Interviewer: The site on this VOC domain-containing protein from the Terrabacteria group mixes hydrophobic and charged side chains, mostly on strands. How does a nanobody cover the greasy patches while giving the charges suitable partners?

The target sequence is: MIKGINHIGMAVKSIDETLGLLSGIFGAKEIGRKAFPDIGQTSCLVVIGDSKYELMEPLGSEGIVPKFLAKNGEGFHHISLVSNDLDADCANLESHGVKIIARAGTTAFTHPKTTGGIVYEIEEIKG

The starting nanobody is: QVQLAETGGGLVQPGGARTLSCAASESLSAFDILGWYRQAPGKPRELVAEINNYGIRNYGDSLKGRFTISRDNAANTVNLQMNNLAPEDTALYYCNAGIRWRGDKDDYWGQGTQVTVSS

Designer: Initially, the binder's CDR1 pairs Asp32 with target Lys52, CDR2 meets both ends of the target chain, and CDR3 lays Trp101 across the strands amid salt bridges. Numbering is sequential along each chain, not by an antibody scheme. All structures and binding outcomes here are computed rather than measured. Each design is compared with the baseline, the best so far.

Interviewer: What does the binder change Glu50Gln do?

Designer: Predicted binding is stronger, and this becomes the baseline. Either side chain at this CDR2 position rests against the target's last residue, Gly127, and binder Ile56 now reaches target Asn84. Removing a negative charge near the chain's terminal carboxylate may ease repulsion.

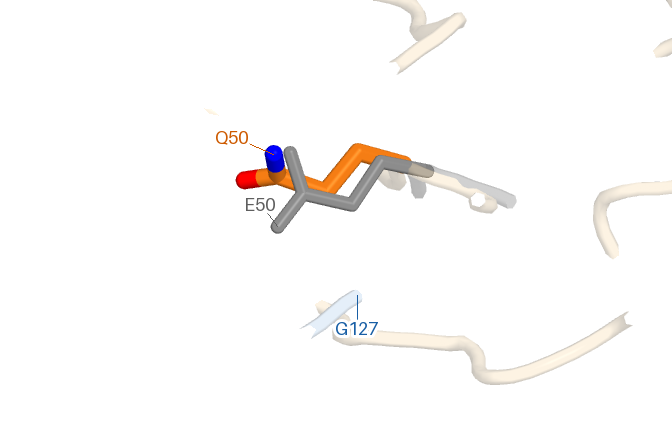
Glu50Gln beside target Gly127, with the old side chain gray, the new one orange and the target blue. These views use one predicted model apiece and draw its polar contacts as dashes; a bond that most other predictions lack is treated as absent in the text.

Interviewer: And Ser27Asn + Asn52Ile?

Designer: It ranks about the same, so neither is kept. In CDR1, Asn27 turns a glancing contact into a hydrogen bond with target Gly49's backbone. In CDR2, Ile52 loses the bond to target Ile125's backbone but extends packing to Lys126 and Gly127. Gains and losses may cancel.

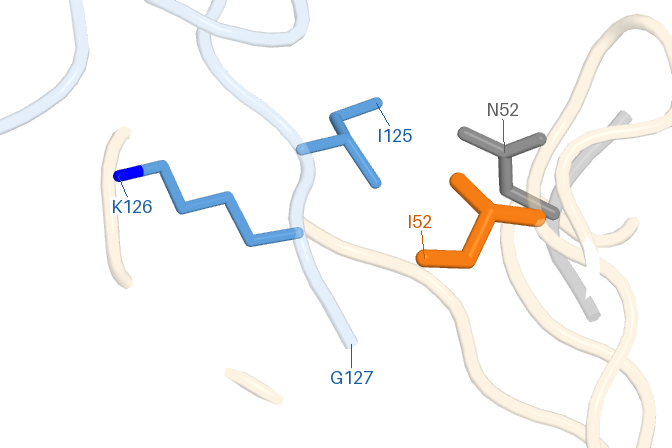
Asn52Ile with target Ile125, Lys126 and Gly127.

Interviewer: How does Ala30Thr fare in CDR1?

Designer: It comes out behind in the prediction. Threonine still touches target Ile31 and adds Val47, but its backbone loses the hydrogen bond to target Lys52. Binder Ser29 also loses its bond to target Asp50's backbone, suggesting that the loop sits less comfortably.

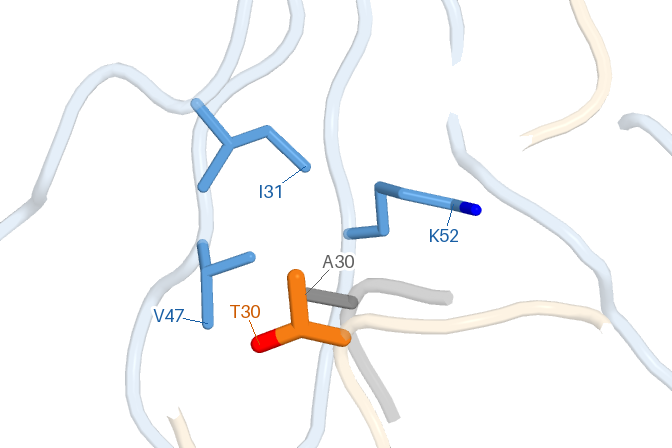
Ala30Thr with target Ile31, Val47 and Lys52.

Interviewer: What about Arg57Gly + Tyr108Ile?

Designer: Predicted binding is essentially unchanged, and the baseline stays. Arg57 in CDR2 only grazes target Gly127, as Tyr108 in CDR3 does target Ile31. Neither replacement makes a lasting contact, so little seems to be at stake.

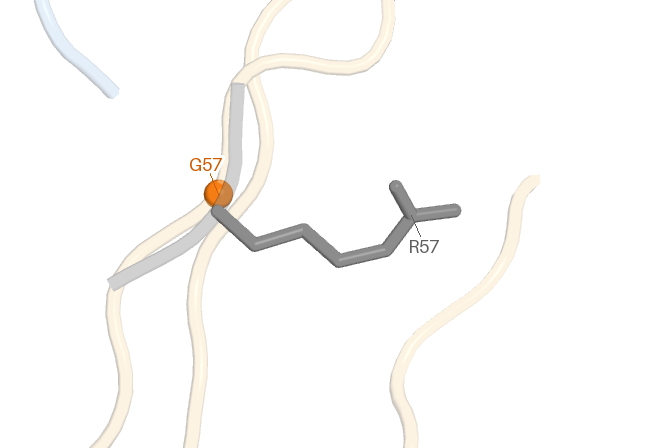
Arg57Gly, with no target residue near enough to draw.

Interviewer: What happens with Asp32Glu + Gln50Ile?

Designer: It ranks far worse. Glu32 retains aspartate's hydrogen bond to target Asn6, salt bridge with Lys52 and contact with Ile125, while Ile50 hardly reaches target Gly127. Binder Asn52 loses its bond to the target backbone, and some nearby packing disappears. The longer acid may displace its neighbours, but either change could be responsible.

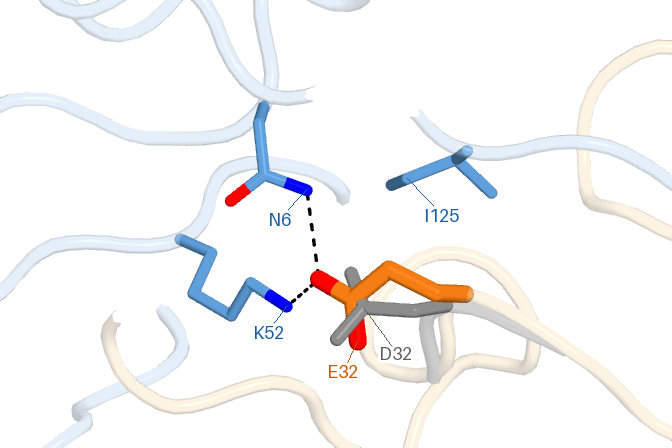
Asp32Glu with target Asn6, Lys52 and Ile125.

Interviewer: And Asp32Trp alone?

Designer: Predicted binding is far weaker. The pose is too uncertain for new contacts to be described. Plausibly, a bulky neutral ring cannot replace a small acid that engages target Asn6 and Lys52.

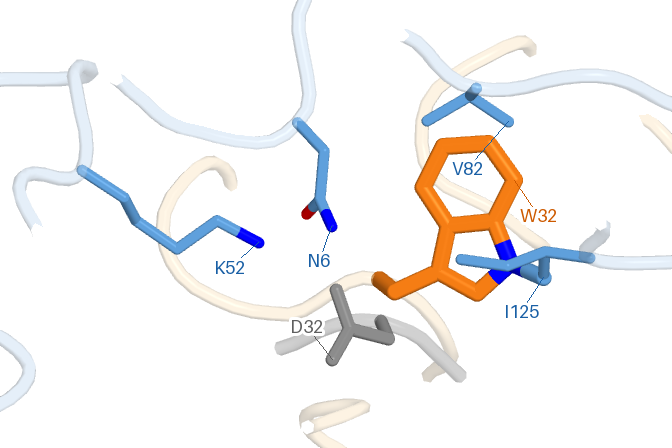
Asp32Trp with target Asn6, Lys52, Val82 and Ile125.

Interviewer: In CDR3, what does Ile99Thr do?

Designer: It underperforms badly in silico. Ile99 just brushes target Ile31 and Leu45, while threonine sits against Leu45, and binder Ile33 loses target Ile125. These contacts hardly explain so large a drop, though a hydroxyl may be costly in hydrophobic surroundings.

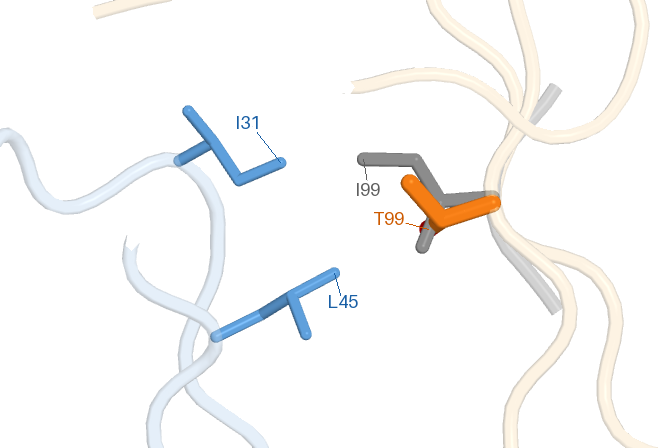
Ile99Thr with target Ile31 and Leu45.

Interviewer: And Ile99Tyr?

Designer: That also ranks far worse, so Ile99 stays. Tyrosine presses against target Ile31 and Leu45, but binder Ala30 shifts from target Ile31 to Val47, and binder Gln50 leaves target Gly127. The ring may crowd the interface despite making more contact itself.

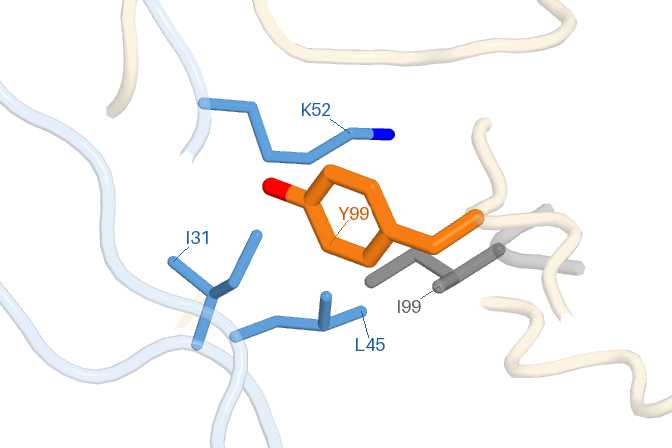
Ile99Tyr with target Ile31, Leu45 and Lys52.

Interviewer: What comes of Ile56Ala + Arg102His?

Designer: This design is predicted to bind more tightly, and both changes join the baseline. In CDR2, Ala56 keeps target Gly127 but gives up Lys3 and Asn84. In CDR3, His102 exchanges arginine's salt bridge with target Glu54 for hydrogen bonds to Glu54 and Gln41, and touches target Ile39 as well as Phe36. A compact polar ring may suit that mixed patch, although its effect is not isolated.

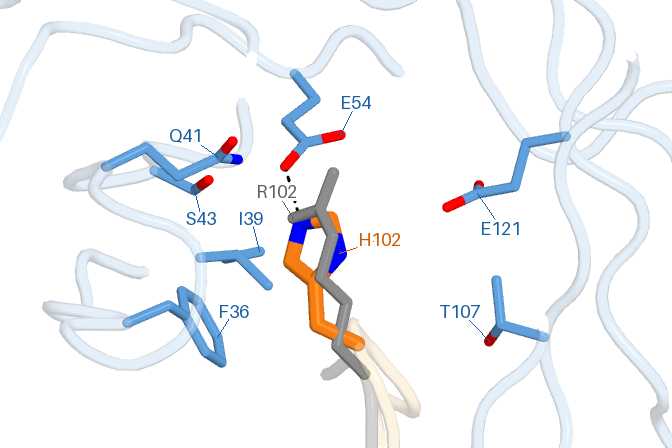
Arg102His with target Phe36, Ile39, Gln41 and Glu54.

Interviewer: How about Ala30Val + Gly98Ala + Ile99Val?

Designer: It comes out ahead in the prediction, and all three are carried forward. Val30 trades target Ile31 for Val47, Asp50 and Ser51, while preserving the backbone bond to target Lys52 that threonine loses. In CDR3, Val99 stays against target Leu45. Ala98, like glycine, makes no stable target contact, but might stiffen the loop. No single change can take the credit.

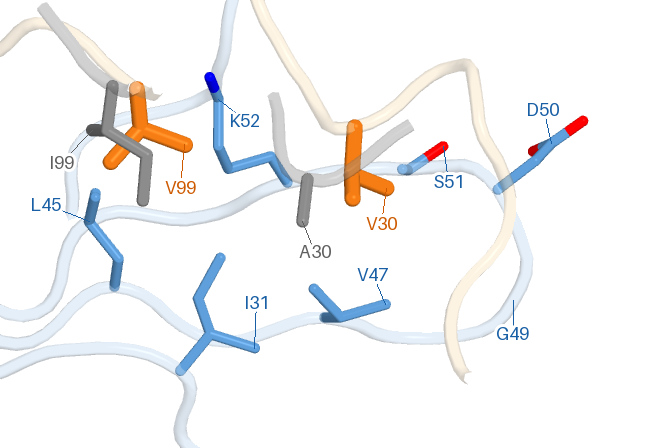
Ala30Val + Ile99Val with target Ile31, Leu45, Val47, Asp50, Ser51 and Lys52.

Interviewer: What does Ser29Leu do?

Designer: It ranks level with the baseline and is not kept. This CDR1 position swaps a hydrogen bond to target Asp50's backbone for packing against the same residue, apparently an even trade.

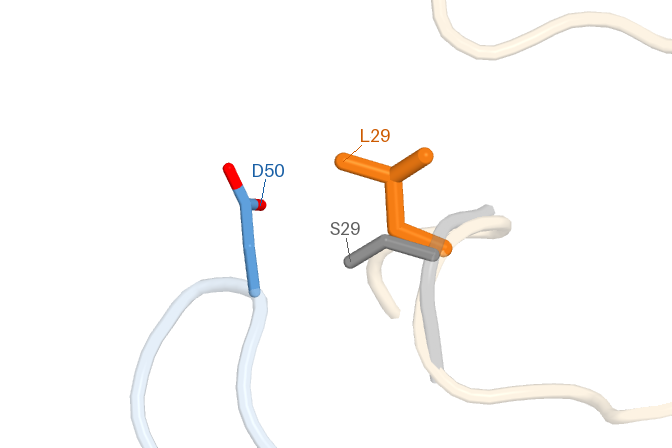
Ser29Leu beside target Asp50.

Interviewer: And Val30Ile + Asp32Leu + Tyr54Arg?

Designer: Predicted binding is much weaker. Ile30 keeps its backbone bond, but Leu32 loses the polar links to target Asn6 and Lys52. In CDR2, Arg54 retains only target Lys3, whereas tyrosine also covers Val82, Asn84 and Ile125 and bonds to Ile125's backbone. Both losses are plausible causes, and they cannot be separated here.

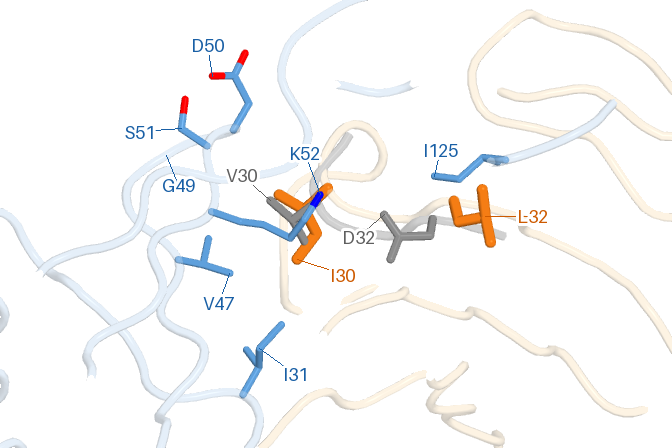
Val30Ile + Asp32Leu with target Val47, Asp50, Lys52 and Ile125.

Interviewer: Where does Ser29Tyr + Val99Trp + His102Tyr land?

Designer: Far behind in the prediction. Tyr102 keeps histidine's partners, and Tyr29 replaces a hydrogen bond with packing on target Asp50, as the tolerated leucine does. Trp99 adds target Ile31, while binder Val2 loses that residue and binder Glu26 loses target Val47. Bulk at 99 is a suspect, given the earlier tyrosine there, but is not isolated.

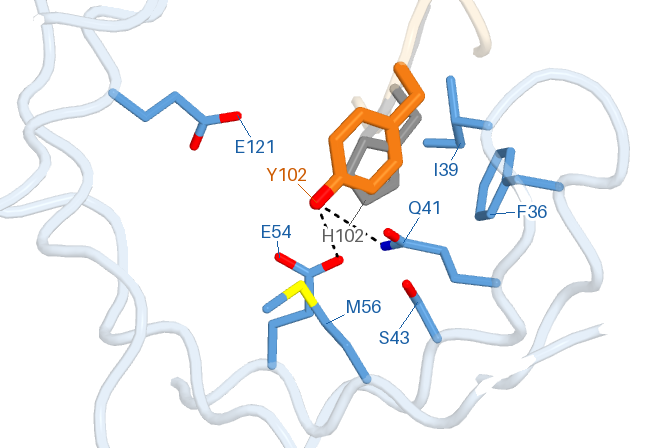
His102Tyr with target Phe36, Ile39, Gln41 and Glu54.

Interviewer: What about Asn52Ser?

Designer: The prediction barely moves, so Asn52 remains. Asparagine leans on target Ile125, whereas the shorter serine only skims Ile125 and Gly127. Binder Gln50 gains packing against target Gly127, which may compensate.

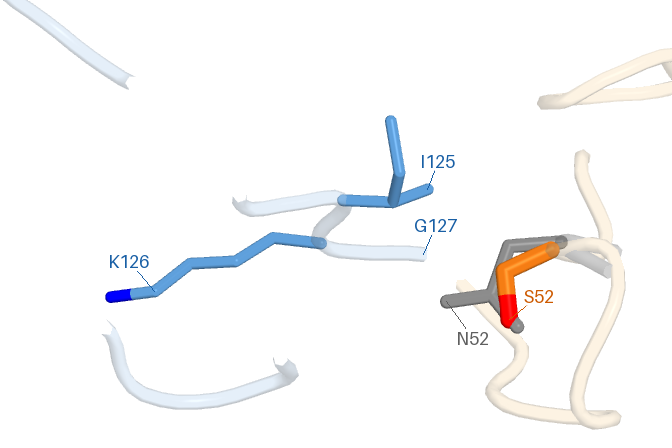
Asn52Ser with target Ile125, Lys126 and Gly127.

Interviewer: How does Asp32Glu + Asp106Tyr do?

Designer: It is predicted to bind far more weakly. Glu32 holds the salt bridge with target Lys52 but loses the hydrogen bond to Asn6. In CDR3, Tyr106 gives up a salt bridge with target Lys34 to lie against Ile31 and Gly32. Binder Tyr54 also loses its bond to target Ile125. The new packing may not repay the polar losses, though each change's share is unknown.

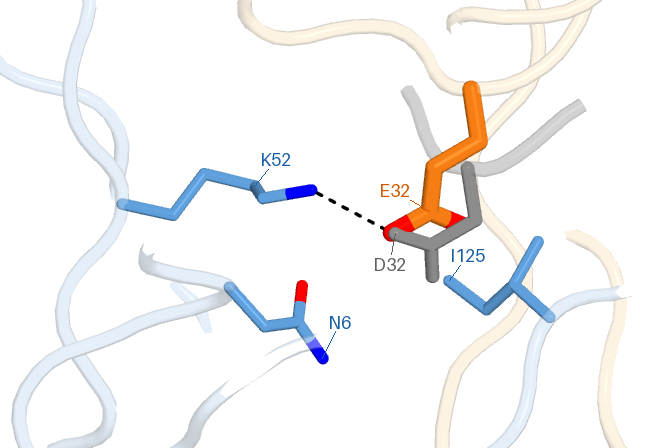
Asp32Glu with target Asn6, Lys52 and Ile125.

Interviewer: And Val30Leu + Asn53Trp + Val99Trp?

Designer: This ranks far worse. In CDR2, Trp53 turns faint contacts into packing on target Lys3, Gly4, Ile5 and Val82, and Trp99 again adds target Ile31. However, Leu30 loses target Asp50 and Ser51, and binder Val2, Glu26 and Ser27 each lose packing. Together, the larger side chains may push CDR1 out of place.

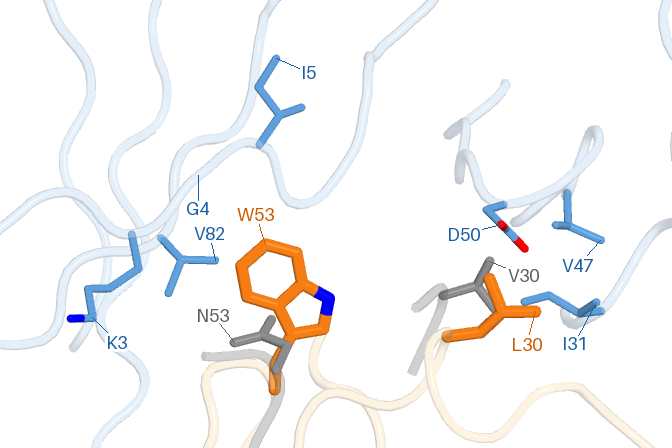
Val30Leu + Asn53Trp with target Lys3, Gly4, Ile5, Val47, Asp50 and Val82.

Interviewer: What does Asp104Ser do in CDR3?

Designer: Predicted binding is about the same, and the baseline stands. The salt bridge with target Lys34 becomes a hydrogen bond. That may suffice because binder Asp106 also pairs with this lysine.

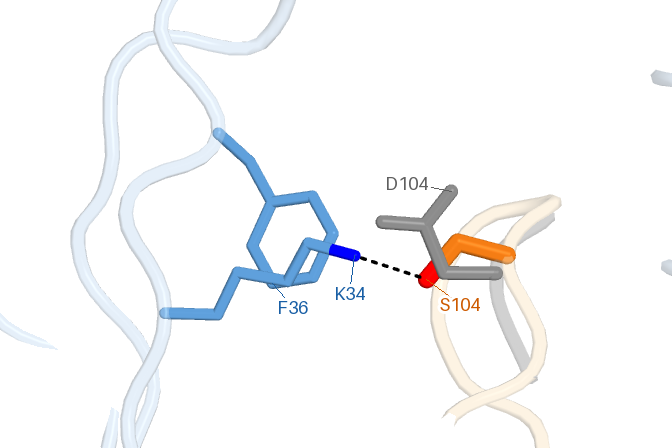
Asp104Ser with target Lys34 and Phe36.

Interviewer: And Arg100Ser?

Designer: It roughly ties in silico and is not adopted. Arg100 in CDR3 bonds to target Thr106 and rests on Ile125, while serine scarcely reaches target Glu123 and Ile125. Binder Asn52 gains a bond to target Lys126's backbone, perhaps offsetting the loss.

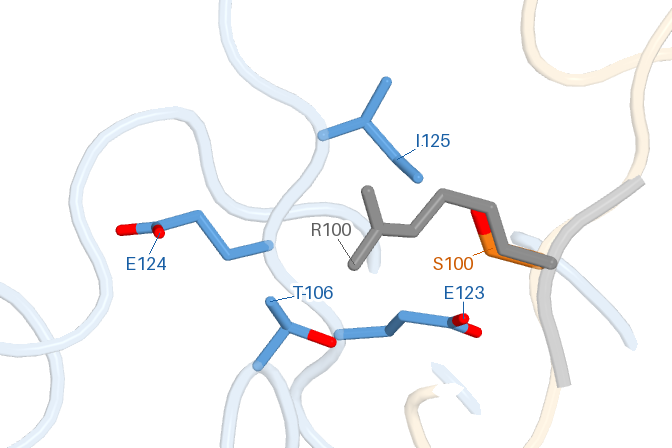
Arg100Ser with target Thr106, Glu123, Glu124 and Ile125.

Interviewer: Which design is best overall?

Designer: The one carrying Ala30Val + Glu50Gln + Ile56Ala + Gly98Ala + Ile99Val + Arg102His. It ranks far better than the start, and its interface is predicted with confidence.

Its sequence is: QVQLAETGGGLVQPGGARTLSCAASESLSVFDILGWYRQAPGKPRELVAQINNYGARNYGDSLKGRFTISRDNAANTVNLQMNNLAPEDTALYYCNAAVRWHGDKDDYWGQGTQVTVSS

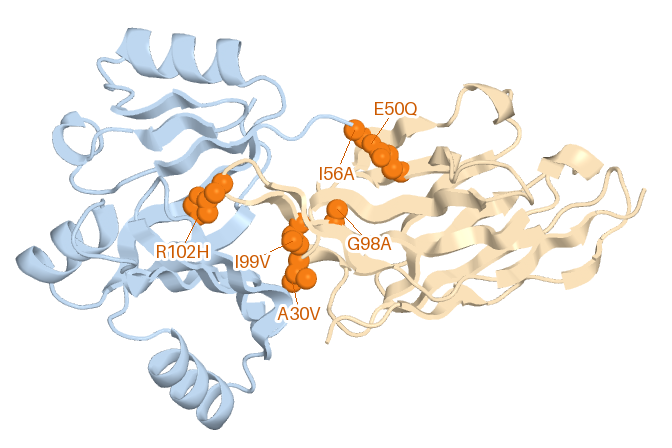
The whole final complex, with the target pale blue, the binder pale orange and side chains that differ from the start as orange spheres.

Interviewer: So what does this target want from a binder?

Designer: The predictions favor a short acid at binder position 32, facing target Asn6 and Lys52. Every design replacing it falls far behind, although only tryptophan appears alone. They also favor a modest aliphatic side chain at 99 beside target Leu45, and glutamine over glutamate at 50 near the target's end.

With less certainty, since the changes come in groups, they favor valine at 30 with its backbone bond intact, and histidine at 102 against target Phe36, Gln41 and Glu54. Binder Tyr54 and Trp101 supply broad aromatic packing, and Asp106 pairs with target Lys34, though none is varied alone and Trp101 is never changed. Binder positions 29, 52, 100 and 104 tolerate the single changes tried.

The predictions argue against polarity or large rings at 99, and against gaining contact area at the expense of CDR1's hydrogen bonds to target Asn6 and Lys52.